# Fitting a minibinder to a single-stranded DNA-binding protein

A binder must cover nonpolar side chains without stranding the charged groups beside them away from water. This site, on a single-stranded DNA-binding protein from Acidobacteriota, poses that problem on a largely helical surface where leucines and phenylalanines lie among glutamates.

Target sequence: MPITDKVAAAKQIGEFLQTVITHGGFRLKYRITVDPPIAGNREWEHPEILVEFAGPDSALLLERAGELLRSFELLASEILHLQGNEHEKIWFDCKNFRSLRIEELQLAARTAAEKVRSTGTPYRFAPMSSRERRIVHLALREETDLKTESDGEGGRRSVVVYPGNYKPVARPGRRTE

Starting 63-residue minibinder: DFDEKKFERFKSAIEAFLNVKLPNNKEKIDELLKKFEEEYKENYPELSPAEHFKEFLKKYFKK

Predicted structure:
Amino acid sequence: MPITDKVAAAKQIGEFLQTVITHGGFRLKYRITVDPPIAGNREWEHPEILVEFAGPDSALLLERAGELLRSFELLASEILHLQGNEHEKIWFDCKNFRSLRIEELQLAARTAAEKVRSTGTPYRFAPMSSRERRIVHLALREETDLKTESDGEGGRRSVVVYPGNYKPVARPGRRTE
Amino acid sequence: DFDEKKFERFKSAIEAFLNVKLPNNKEKIDELLKKFEEEYKENYPELSPAEHFKEFLKKYFKK
């Protein structure tokens, strides 16, 4: 069931967060978005309210697989009296976590590119989400001597980096017609 | 009425907060968790868990 008054809910969440940040002494800022744009895949549900944290203390939210971030999310959902597993309508996220993961994936992509160049053989990443696979593809977009493809199924999908001339079926110019 | 499973999740959330605010101070964390639980039970169901947590923060973590 959708949240009845999302603007009022966002205000209640904001008041709660201001209390927590103030008395907890956190160097954090937050932004609350009602009905945020959907990411491009079906691996996560679309939230009705998105809260995004930033600031010097953002790393504290992400320690132990986001334990504190999830804790704040749970407490906020109690304010809204969400029933059962309706917690999925409220998402808390931390911009520094996404930025750090992006940087990590960009570095890994550059490392993979060097390995493919030096060995001439494909490099396969560990499984990752569709959003993460896109980051790798974009990081190597300008590397015209390489190709990238997503491979595998479901939770085992990953990216493979190939030499640009790697081909299972060759068409080396004007041989056939 | 009292949902013990839900309360344990809530208590765990408070502990996560306390571990960040009072690192390496398990004795104080345990003391505050005990106070939180006792005060919550005294006010249940008059205050919601989130309302109680806000009052707990104001009482023990002054700005």

All structures here are predictions, and every outcome is inferred from them without experimental measurement. Each variant carries replacements in the binder and is compared with the parent, the best design so far.

## The contact faces of helices 1 and 3

A16L+F17W+A50F enlarges three side chains. Ala16 touches target Glu67, Phe17 meets target Gly24, Phe26 and Phe72, and Ala50 rests on target Ile79. The variant ranks far lower and has no reliable docking geometry. Crowding is plausible, although no single replacement can be blamed.

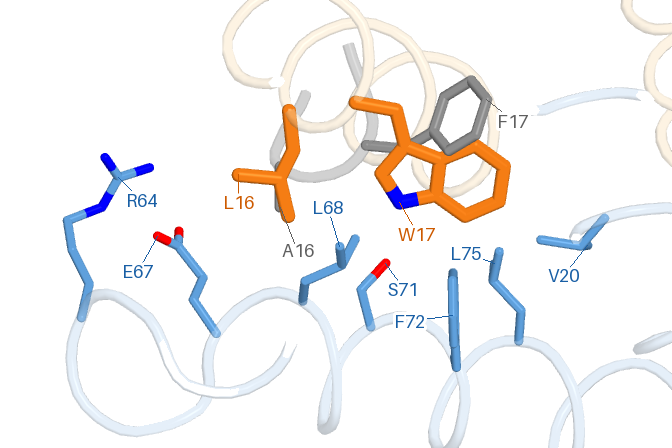
F17W and A16L near target Glu67, Leu68 and Phe72, with old side chains gray, new ones orange and target residues blue. The close-ups each come from a single predicted structure, whose polar contacts are dashed; some don't hold up in repeat predictions, and the text doesn't count them.

P49D replaces a helix 3 proline that grazes target Glu78. It is predicted to be strongly deleterious, leaving the binder's placement uncertain. Aspartate may repel the glutamate, or the helix may need proline's rigidity.

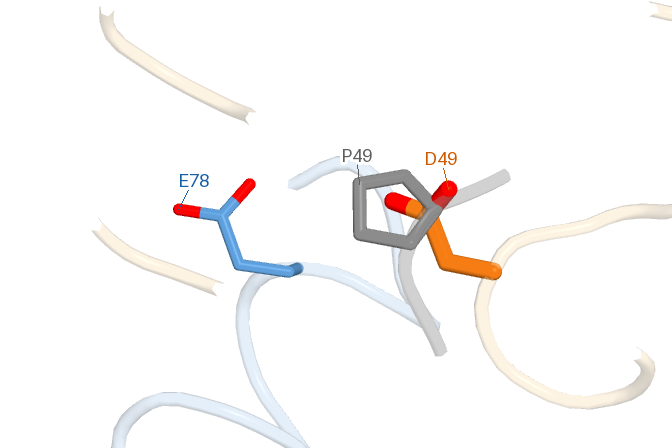
P49D beside target Glu78.

K63L changes the terminal lysine, which lies against target Thr22. The variant ranks lower and lacks a dependable pose. A nonpolar side chain may be poorly suited to this chain end.

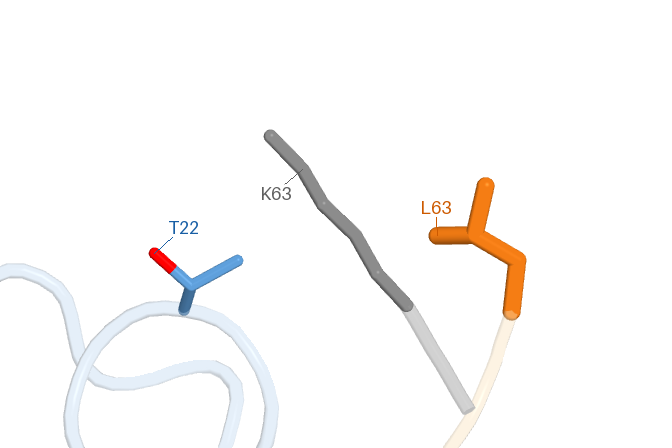
K63L beside target Thr22.

R9M+F53M+K58H alters Arg9 on target Leu74, Phe53 on target Phe16, Val20 and Leu75, and Lys58 on target His23. The combination is predicted to be neutral, and the parent stays. The binder sits differently, however: Met9 meets target Phe26, Leu60 and Leu68, Met53 meets target Ser71, Leu74 and Leu75, and His58 has no consistent partner. A similar rank can thus conceal a different interface.

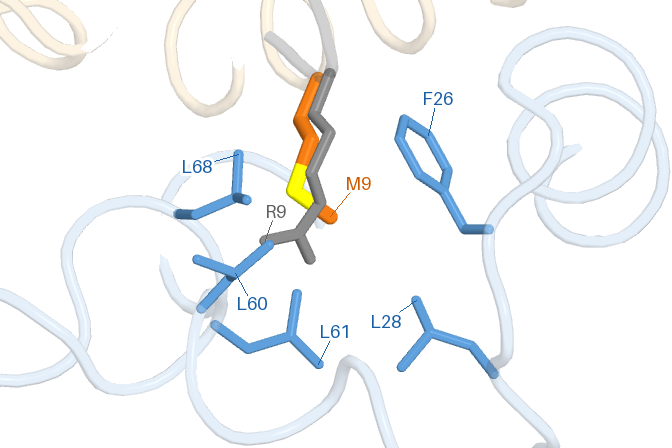
R9M near target Phe26, Leu60 and Leu68, with the old binder laid onto the new pose.

A16Y+V20F+F61L changes Ala16 beside target Glu67, binder Val20 against target Phe26, Leu60 and Leu68, and Phe61, which brushes target His23. A much weaker binder is expected, with no convincing pose. The two new rings may not fit where small residues sat.

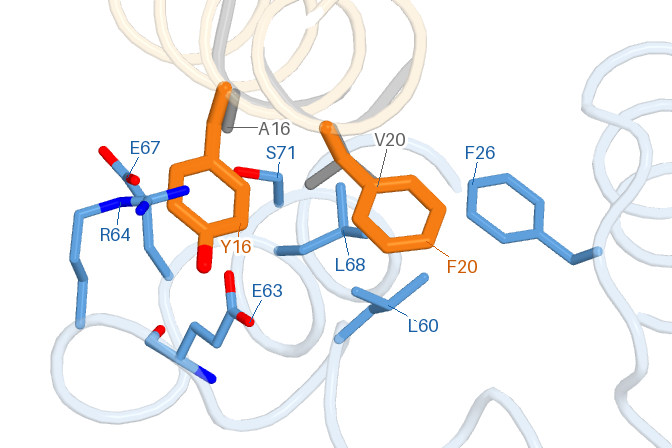
A16Y and V20F, laid onto the parent's pose, near target Phe26, Leu60, Glu67 and Leu68.

A16S+F53I+K54V replaces Ala16 at target Glu67, Phe53 at target Phe16, Val20 and Leu75, and Lys54 at target Phe16 and Thr19. It ranks far lower and cannot be placed reliably. Losing a ring could leave a gap, while serine and valine tend to weaken helices.

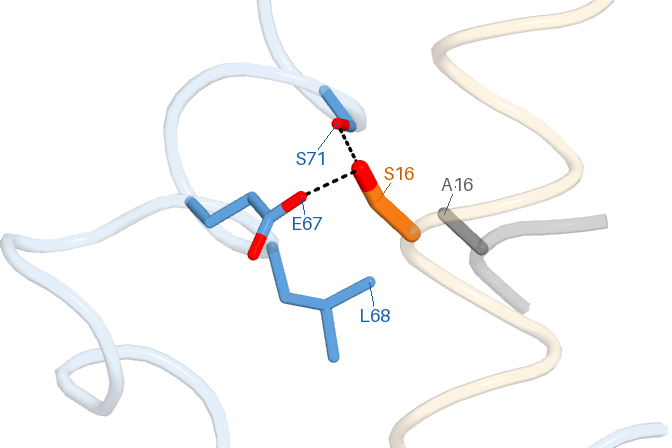
A16S near target Glu67, Leu68 and Ser71.

F10Y+A13L+V20G runs along helix 1, where Phe10 touches target Leu75 and Glu78, Ala13 touches target Ser71, and binder Val20 covers target Phe26, Leu60 and Leu68. The set is predicted to be very harmful, and no clear pose emerges. Glycine is one suspect, since it removes nonpolar surface and loosens helices.

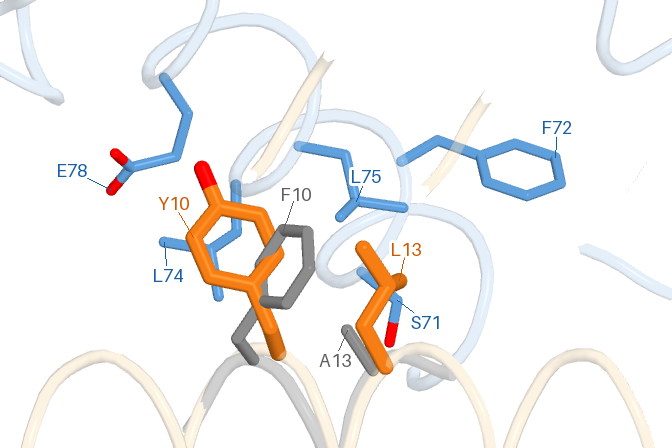
A13L and F10Y, laid onto the parent's pose, near target Ser71, Leu75 and Glu78.

## The binder's tail and the helical surface beside it

K63Q puts an amide in place of the lysine touching target Thr22. It is predicted to be harmless but offers no gain and is not kept. Gln63 preserves the contact, suggesting that the positive charge is dispensable.

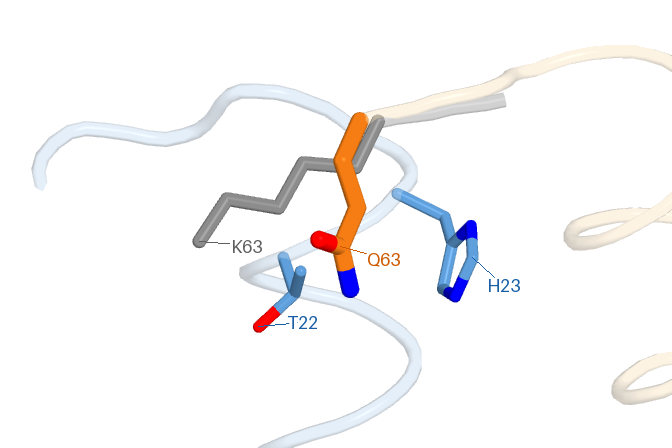
K63Q near target Thr22 and His23.

A16Y+F53V+F61Q changes Ala16 on target Glu67, Phe53 on target Phe16, Val20 and Leu75, and Phe61 at the fringe of target His23. The variant ranks far lower, with its docking unresolved. It may crowd one part of the interface while hollowing out another.

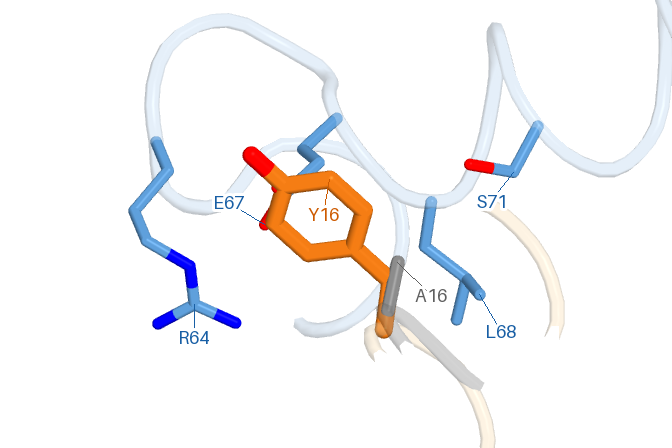
A16Y, laid onto the parent's pose, near target Arg64, Glu67 and Leu68.

A13Y+L57I+K63Q alters residues touching target Ser71, Val20 and Thr22, respectively. It ranks far higher and becomes the parent. Tyr13 spans target Ser71, Leu74 and Leu75, Ile57 reaches target His23 as well as Val20, and Gln63 makes no lasting contact. Binder Ala16 gains target Leu68, and Lys58 gains target Thr19. Meanwhile, Lys6 loses its salt bridge to target Glu78, and Arg9 leaves target Leu74.

Because K63Q alone is neutral, the gain probably comes from position 13, position 57 or both. A tyrosine ring can cover leucines beyond alanine's reach, but its contribution is not isolated.

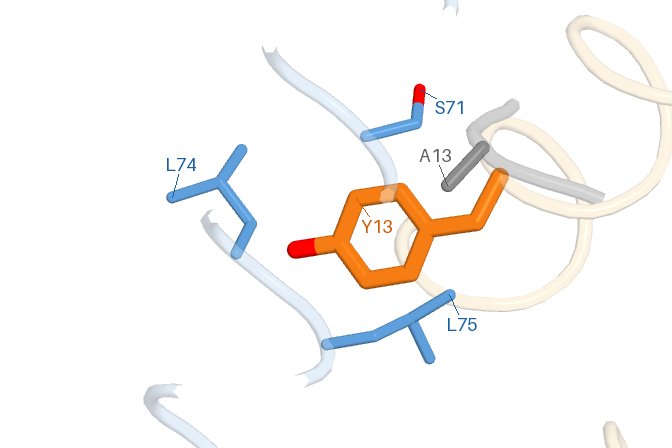
A13Y near target Ser71, Leu74 and Leu75.

S12N modifies a helix 1 serine that only skims target Ser71. The replacement is predicted to be neutral and is not retained. Asn12 is equally peripheral, which probably explains the indifference.

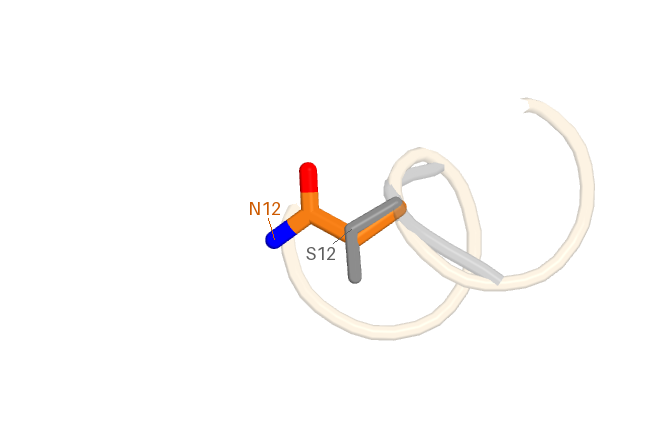
S12N, with no target residue close enough to be drawn.

K62L replaces a tail lysine in marginal contact with target His23. This variant is expected to be a weaker binder. Leu62 remains marginal, while binder Phe53 gains contact with target Phe72. These contacts do not explain the decline.

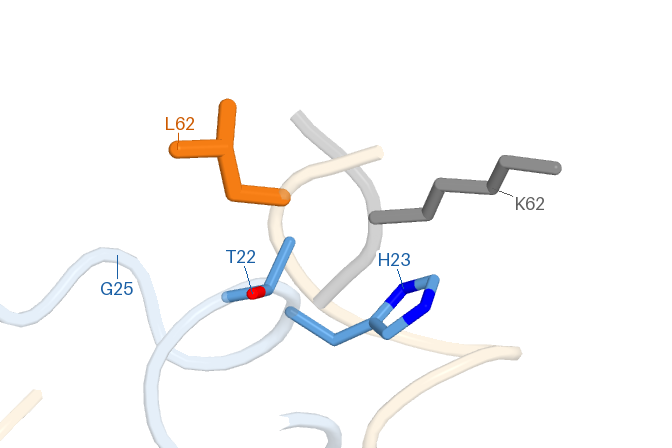
K62L near target Thr22, His23 and Gly25.

## Around target Leu75, Glu78 and Ile79

Y13H+K21I+K54N changes Tyr13 on target Ser71, Leu74 and Leu75, Lys54 on target Phe16 and Thr19, and Lys21, which touches target Phe26 and hydrogen-bonds to the backbone of target Gly24. It is predicted to be strongly deleterious, with no trustworthy pose. Isoleucine's side chain cannot make that bond, and the other two replacements probably cover less nonpolar surface.

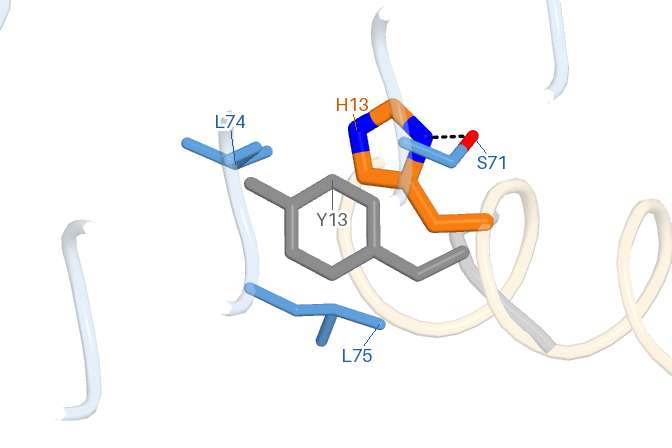
Y13H near target Ser71, Leu74 and Leu75.

A50I enlarges the helix 3 alanine facing target Ile79. It is predicted to be beneficial and is carried forward. Ile50 keeps the same partner, plausibly fitting it more fully. Elsewhere, Tyr13 now touches and hydrogen-bonds to target Glu78, Asn19 hydrogen-bonds to target Glu67, and Lys58 loses target Thr19. Some of the benefit may therefore come from a subtle resettling of the binder.

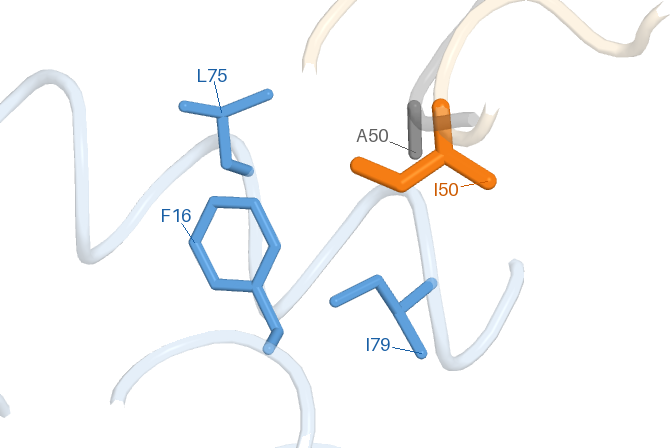
A50I near target Phe16, Leu75 and Ile79.

K21L+I50E+Q63Y replaces Lys21 at target Gly24 and Phe26, Ile50 at target Ile79, and Gln63, which grazes target Thr22 and His23. The variant ranks far lower and finds no definite position. Likely costs include losing the hydrogen bond to the target backbone and setting a charge against a nonpolar side chain near target Glu78.

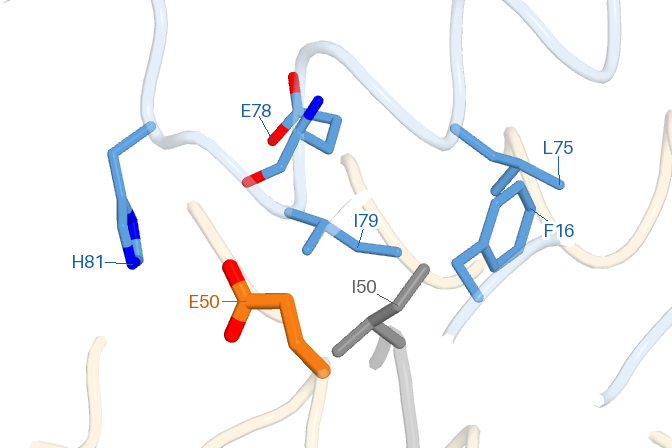
I50E near target Leu75, Glu78 and Ile79.

R9H+Y13S+K54Q changes Arg9, now salt-bridged to target Glu78, Tyr13 on target Ser71, Leu74, Leu75 and Glu78, and Lys54 on target Phe16 and Thr19. A much weaker binder is expected. His9 touches only target Leu74, Ser13 only target Leu75, and Gln54 only target Thr19. Binder Phe17 also loses target Val20, and Asn19 loses target Arg64 and Glu67. Thinner packing and lost polar bonds probably both contribute.

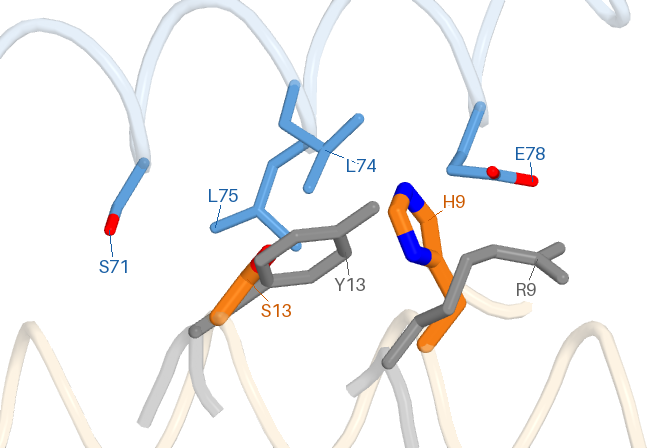
Y13S and R9H near target Ser71, Leu74, Leu75 and Glu78.

## Across the site, from target Val20 to Glu78

I57N introduces an amide where isoleucine meets target Val20 and His23. This single replacement is predicted to be very harmful, and the pose becomes unreliable. The two side chains are broadly similar in size, so lost nonpolar character is the likely cause.

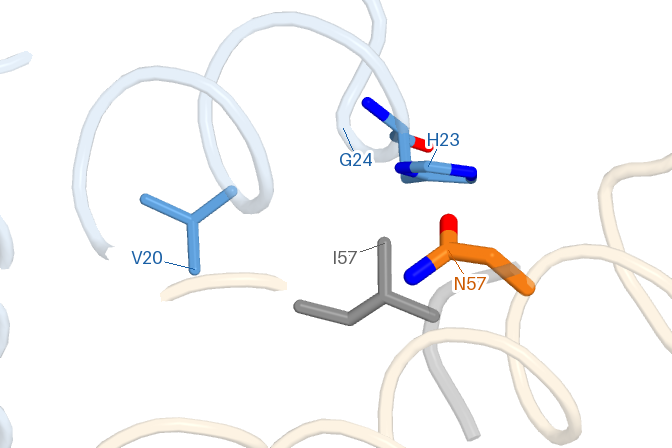
I57N near target Val20, His23 and Gly24.

Y13L+I50A+Q63K replaces Tyr13 on target Ser71, Leu74, Leu75 and Glu78, and restores the starting residues opposite target Ile79 and Thr22. It ranks far lower, without a credible docking arrangement. The variant gives up the beneficial Ile50, and leucine's lack of a ring and hydroxyl may add to the loss.

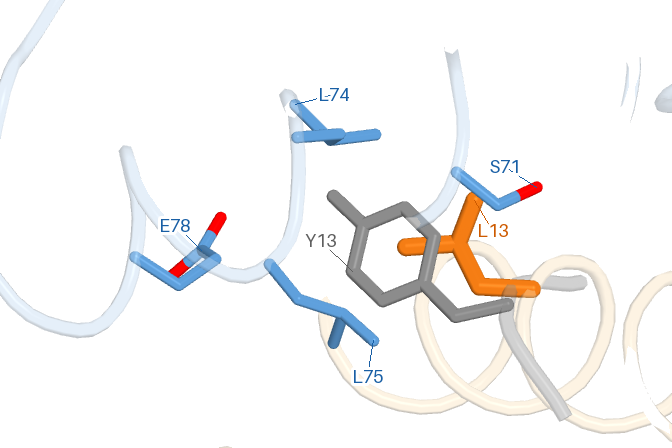
Y13L near target Ser71, Leu74, Leu75 and Glu78.

R9Y+Y13I+I57L alters both residues that make polar bonds to target Glu78, along with Ile57 on target Val20 and His23. The combination is predicted to be strongly deleterious. Tyr9 touches target Leu74, Ile13 retains target Ser71 and Leu75, and Leu57 keeps only target Val20. Binder Ala16 loses target Leu68, Phe17 loses target Val20, and Asn19 loses its hydrogen bond to target Glu67. Lys6 regains its salt bridge to target Glu78, and Ile50 adds target Leu75 and Glu78, but these gains apparently do not compensate.

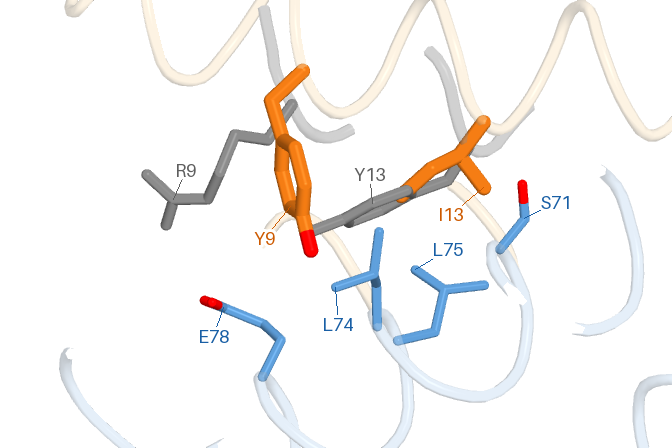
Y13I and R9Y near target Ser71, Leu74, Leu75 and Glu78.

## The interface as a whole

The best design is A13Y+A50I+L57I+K63Q, which ranks far higher than the start and has a confidently predicted interface.

Its sequence: DFDEKKFERFKSYIEAFLNVKLPNNKEKIDELLKKFEEEYKENYPELSPIEHFKEFIKKYFKQ

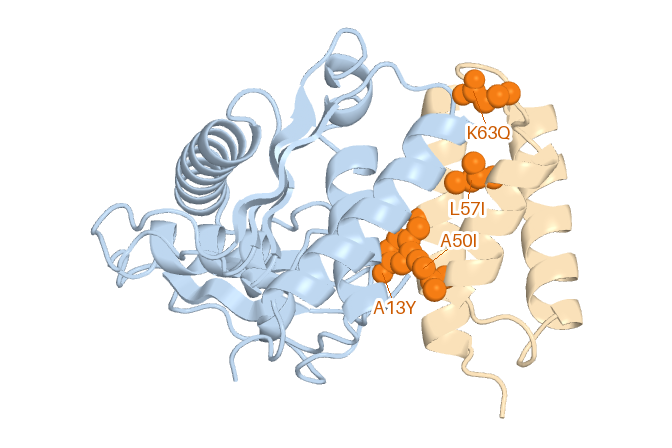
The whole complex, with the target pale blue, the binder pale orange and side chains that differ from the start as orange spheres.

The predictions favor a nonpolar face on two binder helices, edged with polar bonds. On helix 1, Phe10 and Tyr13 cover target Leu75, with the tyrosine also reaching target Leu74 and hydrogen-bonding to target Glu78. Binder Phe17 and Val20 cover the region around target Phe26, and a small Ala16 fits against target Glu67 and Leu68. Binder Arg9, Asn19 and Lys21 supply polar partners for target Glu78, Glu67 and the Gly24 backbone, respectively.

On helix 3, single replacements give the clearest support for nonpolar side chains, here isoleucines, at position 50 against target Ile79 and position 57 against target Val20 and His23. Between them, the ring of Phe53 and the long chain of Lys54 cover target Phe16.

The predictions disfavor aspartate at binder position 49, asparagine at 57, and leucine at 62 or 63. They also argue against enlarging Ala16 or giving up Tyr13, Val20 or Lys21 in the binder, although that evidence comes only from combined replacements.